Antibody substitutions against a DUF6455 domain-containing protein

The target is a DUF6455 domain-containing protein from Roseisalinus antarcticus: MPHYWLTLAMSKRLGADLATAWDDGTLDAETWACTVTECRKCSRPGACRKWLARPQHDMTPPAYCRNAAFLLDLATRQPGGTVAA

The starting antibody Fv, numbered sequentially along each chain, is: VH: QVKLVESGGGVVQPGRSLRLSCEASGFTSDFHEDHWVRQAPGKGLEWVAVIGLTEDSTYYADSVKGRFTISRDNSKNTVFMQMDSLRAEDTAVYYCHRNNPFDLTGIEYWGQGTLVTVSS VL: DIQMTQSPSTLSASVGDRVTITCRASQFIRDYLAWYQQKPGKAPKLLIYKASSLKSGVPSRFSGSGSETHFTLTISSLQPDDVATYYCQEDLLFPYTFGQGTKVEIK

Structure prediction before any mutation:
Amino acid sequence: MPHYWLTLAMSKRLGADLATAWDDGTLDAETWACTVTECRKCSRPGACRKWLARPQHDMTPPAYCRNAAFLLDLATRQPGGTVAA
Amino acid sequence: QVKLVESGGGVVQPGRSLRLSCEASGFTSDFHEDHWVRQAPGKGLEWVAVIGLTEDSTYYADSVKGRFTISRDNSKNTVFMQMDSLRAEDTAVYYCHRNNPFDLTGIEYWGQGTLVTVSS
Amino acid sequence: DIQMTQSPSTLSASVGDRVTITCRASQFIRDYLAWYQQKPGKAPKLLIYKASSLKSGVPSRFSGSGSETHFTLTISSLQPDDVATYYCQEDLLFPYTFGQGTKVEIK
């Protein structure tokens, strides 16, 4: 159960602009379901929850995060080239 | 045109059950999260539960975990909350809240609430 | 869980005054903070999302600022229609916690 919400929280923490990706078609319901499914394959949900709760600004996701490359790619595609901190 | 309408509130004794419904109309997208938010009389807002894009994507506040179950039937455009083992502290107005988790500027709507009173 | 603390609990001001409400999070939440307005007997209404983005249709006298753990909602010139209770809410990590509310009144 926590994987859906961990995926969403990780997206937010990494600065992925899900709204822009949704609007331009990079992200749709099927792609999001696949992203959550990748998170369900992760054996480290407890560590992920702890990482998300830490007071840090580090944009480097945990090495075990299966969605890291996808979410960081979304973060760099924002219109105007702005990357969320 | 777009609206959320809650129903199923009422007065019940402690330990009993109620099922809340939130009927959605006028929405053109199935891409949304649905939340229940409650407000005890004279108190602030308390987030209660969410159901995400899939029916098994649920999360609960600790105060209701194990007693409340949120569900959704997209064919009926309706969100439910089954409330079991009700306690006096569950007395509140229960709001249905729908948003797009990726675009808060687009879909963000509240119902007008339904009152649940748990008393002897 | 993340604790959200609002200040002040009640605020009394004159029409035209600048009003500032603060919200502190017990953990870093970046800019995942929303502000809601609630009038008696009504559902909450979203004013500000992502700490500083104004919801469409909300008067421009409302603004939000802050990041990390300290956030403010400002009403640049208080109007009678702004009499309400205001709540902040974090939406980074469940449970999405509300602040306790700030009641704004006209003197």
């Amino acid at each position: 159960m926590p994987h859906y919400w961990l995926t969403l929280a990780m997206s937010k923490r990494l600065g992925a602009d899900l709204a822009t990706a949704w609007d331009d078609g990079t992200l749709d319901a099927e792609t999001w379901a696949c992203t959550v499914t990748e998170c369900r394959k992760c054996s480290r949900p407890g560590a992920c929850r702890k990482w998300l709760a830490r007071p840090q600004h580090d944009m480097t996701p945990p090495a075990y995060c299966r969605n890291a490359a996808f979410l960081l790619d979304l973060a760099t595609r924002q219109p105007g080239g702005t990357v969320a901190a | 045109q777009v609206k959320l309408v809650e129903s199923g509130g009422g007065v019940v004794q402690p330990g009993r059950s109620l099922r809340l419904s939130c009927e959605a109309s006028g929405f053109t997208s199935d891409f949304h999260e649905d939340h229940w938010v409650r407000q005890a009389p004279g108190k602030g807002l308390e987030w209660v539960a969410v159901i995400g894009l899939t029916e098994d994507s649920t999360y609960y506040a600790d105060s209701v975990k194990g007693r409340f179950t949120i569900s959704r039937d997209n064919s009926k455009n309706t969100v439910f909350m089954q409330m079991d083992s009700l306690r006096a502290e569950d007395t509140a107005v229960y709001y249905c809240h729908r948003n797009n988790p990726f675009d808060l500027t687009g879909i963000e709507y509240w119902g007008q609430g339904t009152l649940v009173t748990v008393s002897s | 869980d993340i604790q959200m603390t609002q200040s002040p609990s009640t605020l009394s001001a004159s029409v035209g005054d600048r009003v500032t409400i603060t919200c502190r999070a017990s953990q870093f939440i970046r800019d995942y903070l929303a502000w809601y307005q609630q009038k008696p007997g009504k559902a909450p209404k979203l004013l500000i999302y992502k700490a500083s983005s104004l919801k469409s249709g909300v008067p421009s006298r409302f603004s939000g600022s802050g990041s990390e753990t300290h956030f403010t909602l400002t009403i640049s010139s208080l109007q009678p229609d702004d009499v309400a209770t205001y709540y902040c809410q974090e939406d980074l990590l469940f449970p999405y916690t509300f602040g306790q509310g700030t009641k704004v009144e006209i003197k």

All structures and binding effects here are model predictions, and experiments might show something different.

We begin with VH G52Y and VL R30K. G52, in CDR-H2, grazes target Y4 and W5, while R30, in CDR-L1, lies against target R13 and hydrogen-bonds to its backbone. Compared with the starting design, our incumbent, the pair is predicted to preserve affinity. The tyrosine packs against Y4 and W5, but the lysine merely brushes target G15. A gain may be offsetting a loss, and neither substitution is kept.

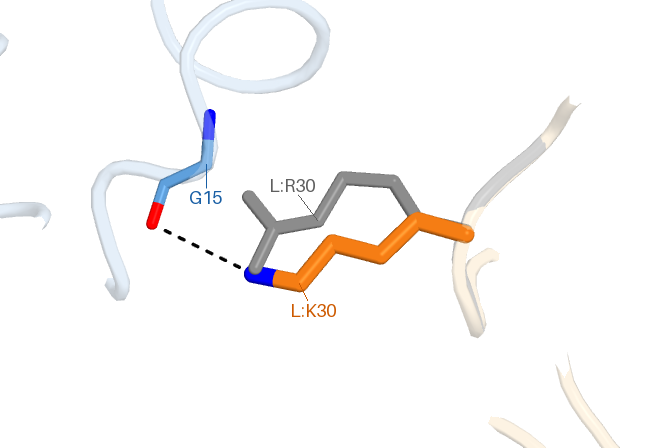
VL R30K near target G15, with the earlier binder laid onto the new pose and, as in all close-ups, the old side chain gray, the new one orange and target residues blue. Here and below, any dashes link polar atoms that lie close in one sampled model; the discussion ignores those that don't recur across predictions.

Next is VL F94Y, at a CDR-L3 position resting on target W5. Predicted binding is reduced. The tyrosine still meets W5, so its added hydroxyl may be unwelcome at this greasy contact. We keep F94.

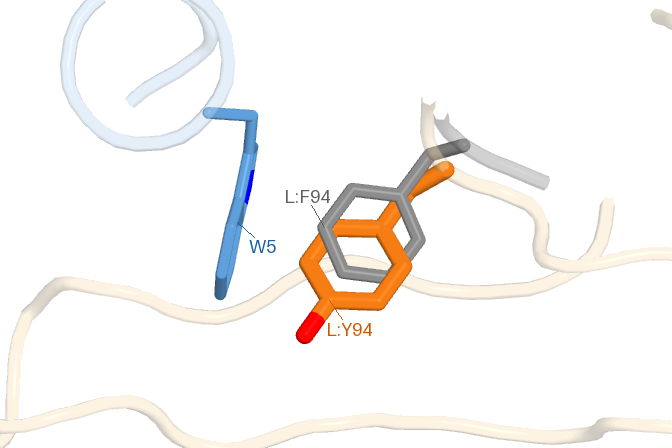
VL F94Y beside target W5.

Now we combine VL F94Y with VH F31N, replacing a CDR-H1 ring that lies against target W22 and A29. Modeling suggests that the binder loses affinity. N31 hardly reaches W22, and VH E33 trades packing on target W5 for a hydrogen bond to Y4. Since F94Y is unfavorable alone, we cannot blame the asparagine.

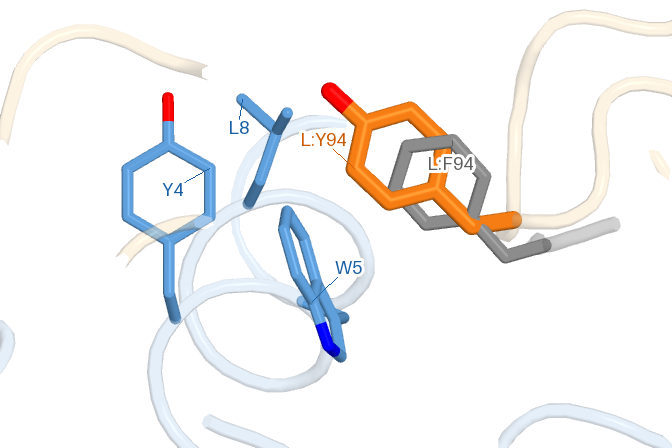
VL F94Y with target Y4, W5 and L8.

VL F28T removes a CDR-L1 ring that leans on target P55. The predicted interaction is essentially unaffected. Threonine contacts both P55 and Q56, so this target loop seems not to need an aromatic partner. The incumbent stays.

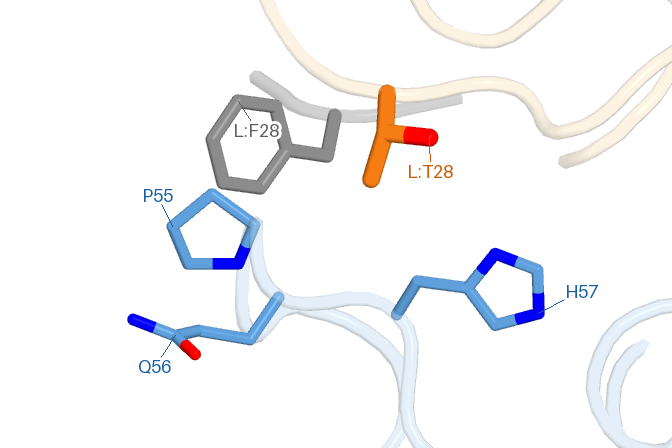
VL F28T with target P55, Q56 and H57.

VH Y59K replaces a CDR-H2 tyrosine that hydrogen-bonds to target R49. Judged against the incumbent, it confers diminished binding in the model. The lysine settles against target W5, the R49 bond disappears, and VL Y96 also loses its hydrogen bond to target K12. A positive side chain is probably a poor substitute beside an arginine.

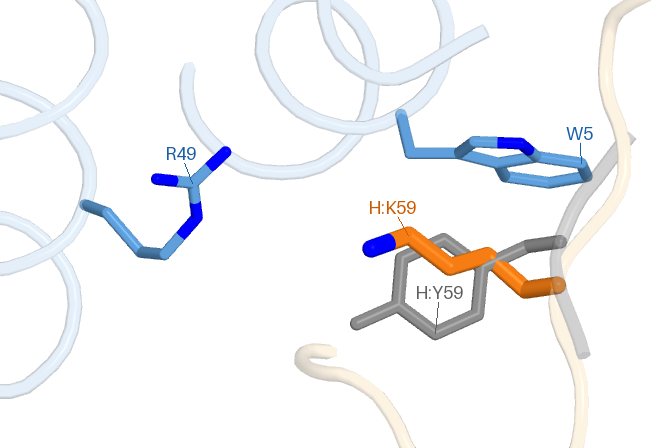
VH Y59K with target W5 and R49.

VH D56, also in CDR-H2, only skims target R40. Should we make D56Y, recognition is expected to deteriorate. The tyrosine finds no stable partner, and the contacts of VH F31 with target A29 and VL F28 with target P55 lapse. Perhaps the aspartate offers a useful attraction to R40 even from a distance.

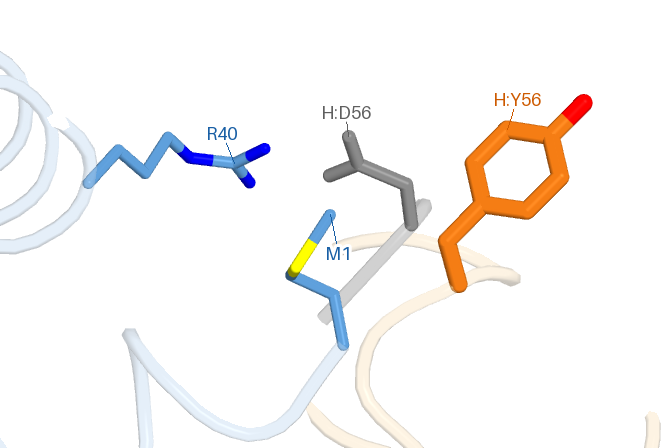
VH D56Y with target M1 and R40.

VL Y32N and VL F94R together replace the rings that sit against target K12 and W5, respectively. This variant is predicted to reduce affinity. N32 makes only glancing contact with K12 and R13, while R94 stays on W5 but brings a positive charge close to K12. Lost packing and repulsion are both plausible causes, and we cannot separate them.

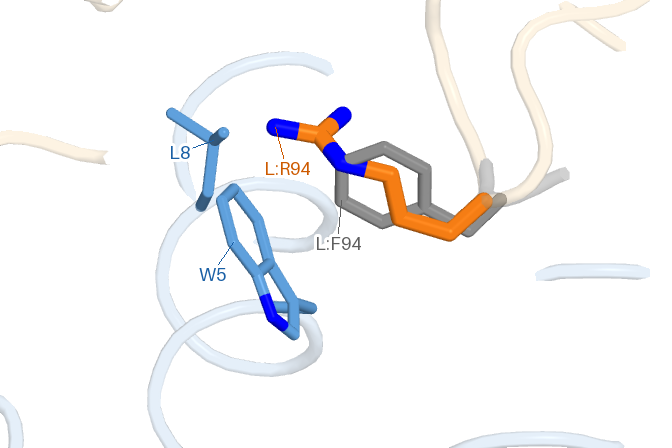
VL F94R with target W5 and L8.

We return to the aspartate near target R40 with VH D56S. Binding is again reduced, according to the model. Serine holds no lasting contact either. When a small replacement fares like a large one, the missing negative charge is a likelier explanation than crowding.

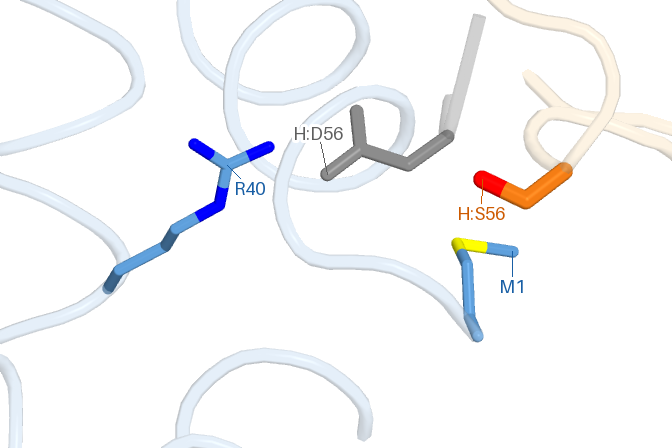
VH D56S with target M1 and R40.

VH D103F changes a CDR-H3 aspartate that sits near the like charge of target D23. Modeling suggests that the binder retains its affinity. The phenylalanine has no consistent target contact, although neighboring VH L104 now packs against target A19 and W22. Relieving that repulsion apparently buys little, and the incumbent stands.

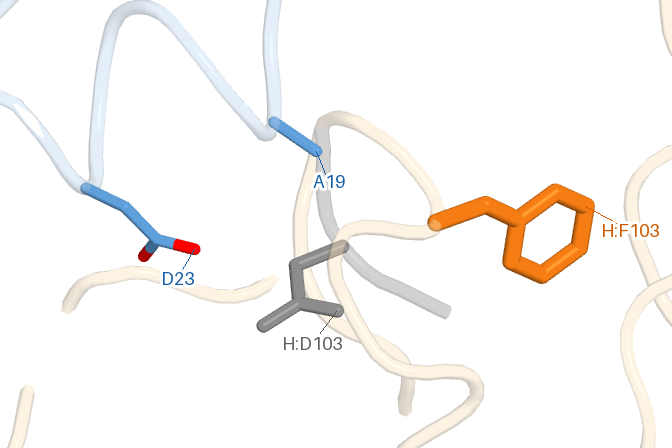
VH D103F with target A19 and D23.

Consider VH F31D with VL L93E. F31 covers target W22 and A29, and L93, in CDR-L3, lightly touches target A9 and A53. The predicted interaction suffers badly. The model cannot place this variant reliably, so we have no new contacts to read. Both substitutions put acids beside nonpolar surface, where shedding water is costly, and either could be responsible.

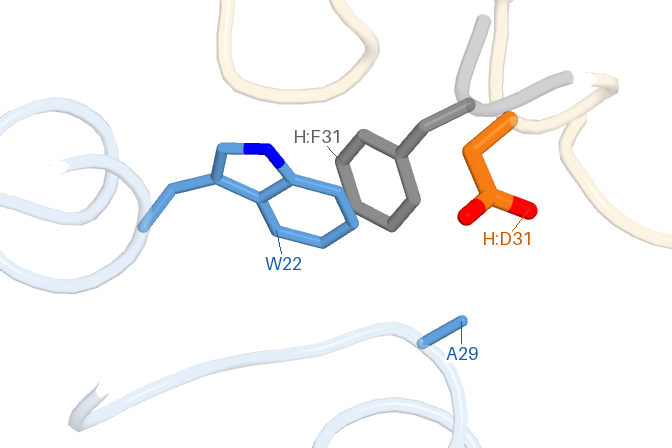
VH F31D with target W22 and A29.

VH F102D alters the CDR-H3 ring that nestles among target L8, L18, W22, L27 and W32. Against the incumbent, it confers greatly diminished predicted binding. Again no trustworthy pose emerges. The likely reason is that this hydrophobic pocket cannot compensate a buried charge.

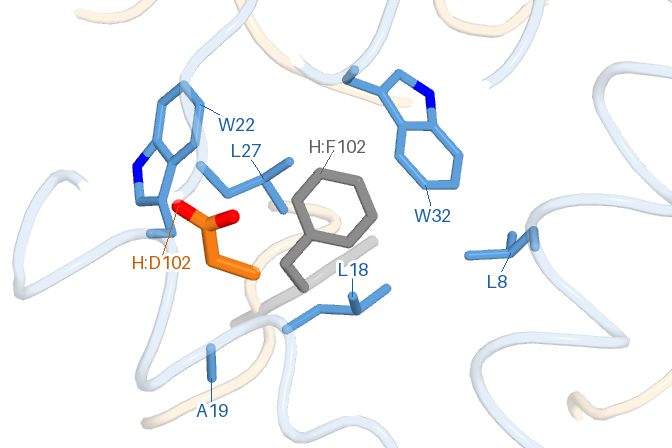
VH F102D, laid onto the earlier design's pose, among target L8, L18, A19, W22, L27 and W32.

VH F102I changes the same pocket residue, this time with VH D56M at the position near target R40. Should both be made, recognition is expected to deteriorate. Isoleucine reaches L18 and W22 but misses L8, L27 and W32, and methionine finds no firm contact. The emptier pocket may matter, but replacing D56 is already costly in other variants.

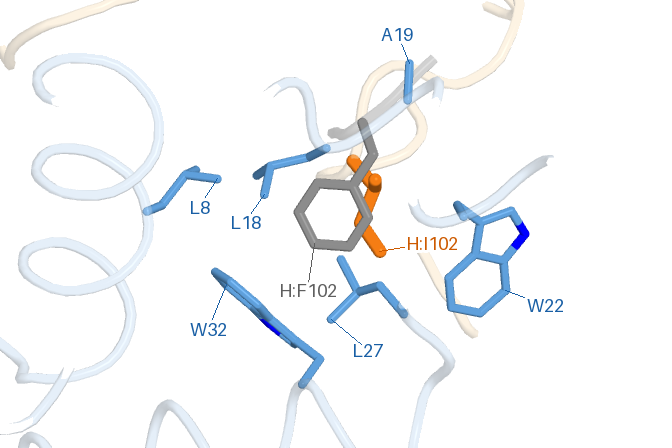
VH F102I among target L8, L18, A19, W22, L27 and W32.

What about VH F102N, a neutral amide in place of that pocket-filling ring? Compared with the incumbent, it is predicted to preserve affinity. The pose shifts, and the asparagine hydrogen-bonds to target S11 and the backbone of A16 while lying against K12 and L18. VH D30 gains a hydrogen bond to target W22, and VH F31 moves onto L18 and A19. These contacts seem to make up for the ring, so the position can accept a polar residue, although aspartate fares poorly. With no clear gain, F102 stays.

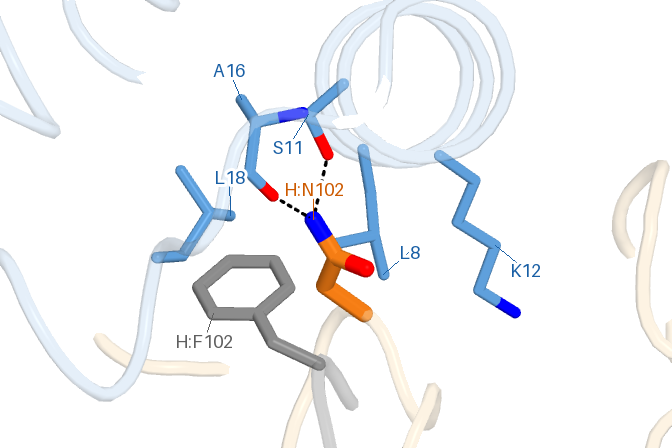
VH F102N with target L8, S11, K12, A16 and L18, the earlier binder laid onto the new pose.

Now take VH F31L and VL L92F. F31 contacts target W22 and A29, and L92, in CDR-L3, contacts target K12. Predicted binding is about unchanged. The leucine keeps only W22, while the new phenylalanine spreads across K12, R13 and L52. The changes may cancel, or both may be unimportant, and neither is carried forward.

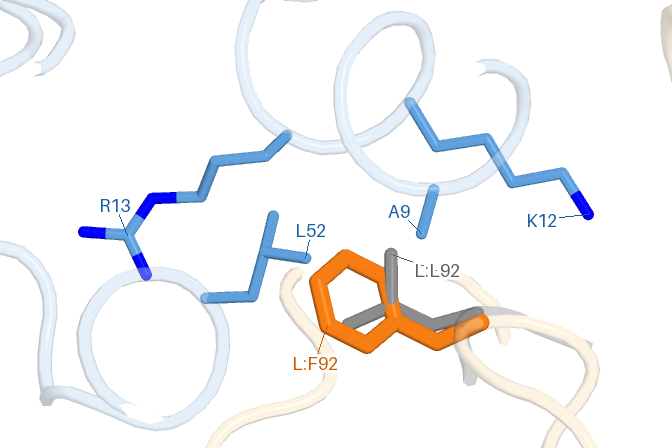
VL L92F with target A9, K12, R13 and L52.

VL L93F changes the leucine that just brushes target A9 and A53. Modeling suggests that the binder gains affinity. The ring packs against target M1, A9, L52 and A53, although VH F102 loses touch with L8. The larger side chain probably fills a nonpolar hollow that leucine leaves mostly empty. This variant becomes the incumbent.

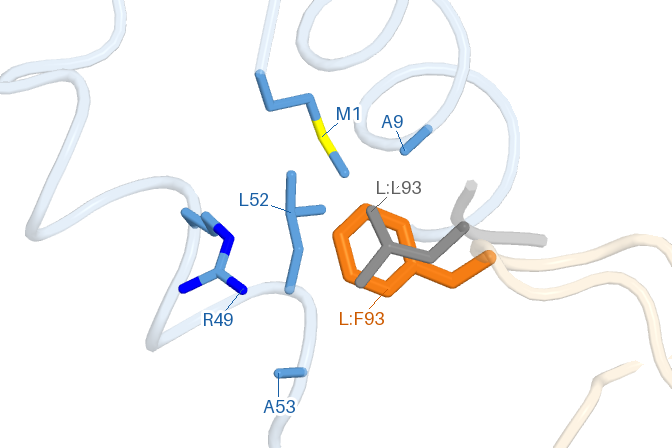
VL L93F with target M1, A9, R49, L52 and A53.

Onto that design we add VH S57D and VH L104I. S57, in CDR-H2, contacts target Y4 and has a backbone hydrogen bond with W5, while L104 lies along target A19, T20 and D23. The predicted interaction benefits. D57 keeps the serine's contacts and adds packing against W5, and I104 holds A19 and D23 but releases T20. Closer packing or an extra acid on the loop near target R40 might help, but D57 shows no salt bridge, and neither substitution is tested alone. Both are kept.

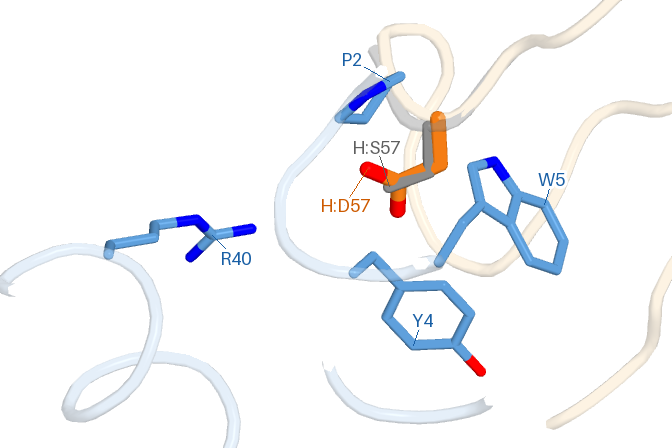
VH S57D with target P2, Y4, W5 and R40.

The best design therefore carries VL L93F, VH S57D and VH L104I. It has a confidently modeled interface and is predicted to bind far better than the start: VH: QVKLVESGGGVVQPGRSLRLSCEASGFTSDFHEDHWVRQAPGKGLEWVAVIGLTEDDTYYADSVKGRFTISRDNSKNTVFMQMDSLRAEDTAVYYCHRNNPFDITGIEYWGQGTLVTVSS VL: DIQMTQSPSTLSASVGDRVTITCRASQFIRDYLAWYQQKPGKAPKLLIYKASSLKSGVPSRFSGSGSETHFTLTISSLQPDDVATYYCQEDLFFPYTFGQGTKVEIK

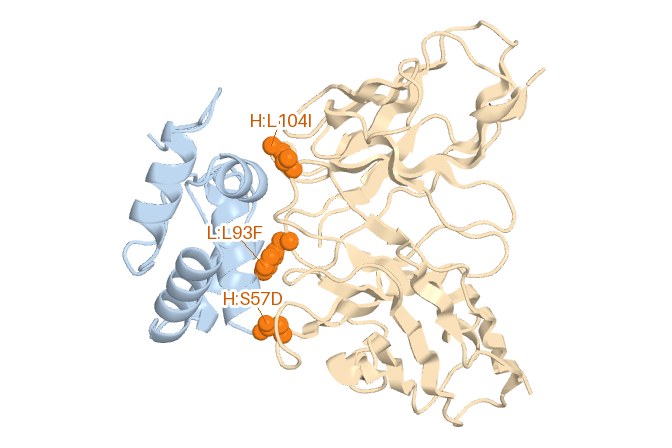
The whole final complex, with the target pale blue, the binder pale orange and side chains that differ from the start as orange spheres.

So what does this target want? The predictions favor nonpolar packing on its helices, supported by well-placed polar groups. The clearest gain is phenylalanine at VL 93, against target M1, A9, R49, L52 and A53. Target Y4 and W5 are covered by VH E33, V50, L53 and D57 and by VL F94, where phenylalanine is preferred to tyrosine. The pocket around target W22 and W32 suits VH F102 with VH F31 alongside, though asparagine at 102 is tolerated in a shifted pose. VH I104, favored together with D57, rests on target A19 and D23.

Around the target's basic residues, the predictions favor keeping VH Y59 for its hydrogen bond to R49 and an aspartate at VH 56 near R40. Target K12 is held by packing from VL Y32 and L92 and by hydrogen bonds from VL Y96 and the backbone of VL D91. VL 28 and VH 103 look more forgiving. The model disfavors lysine at VH 59 and, in combination with VL Y32N, arginine at VL 94. Above all, it argues against acids facing the hydrophobic patches, whether at VH 102 alone or at VH 31 and VL 93 together.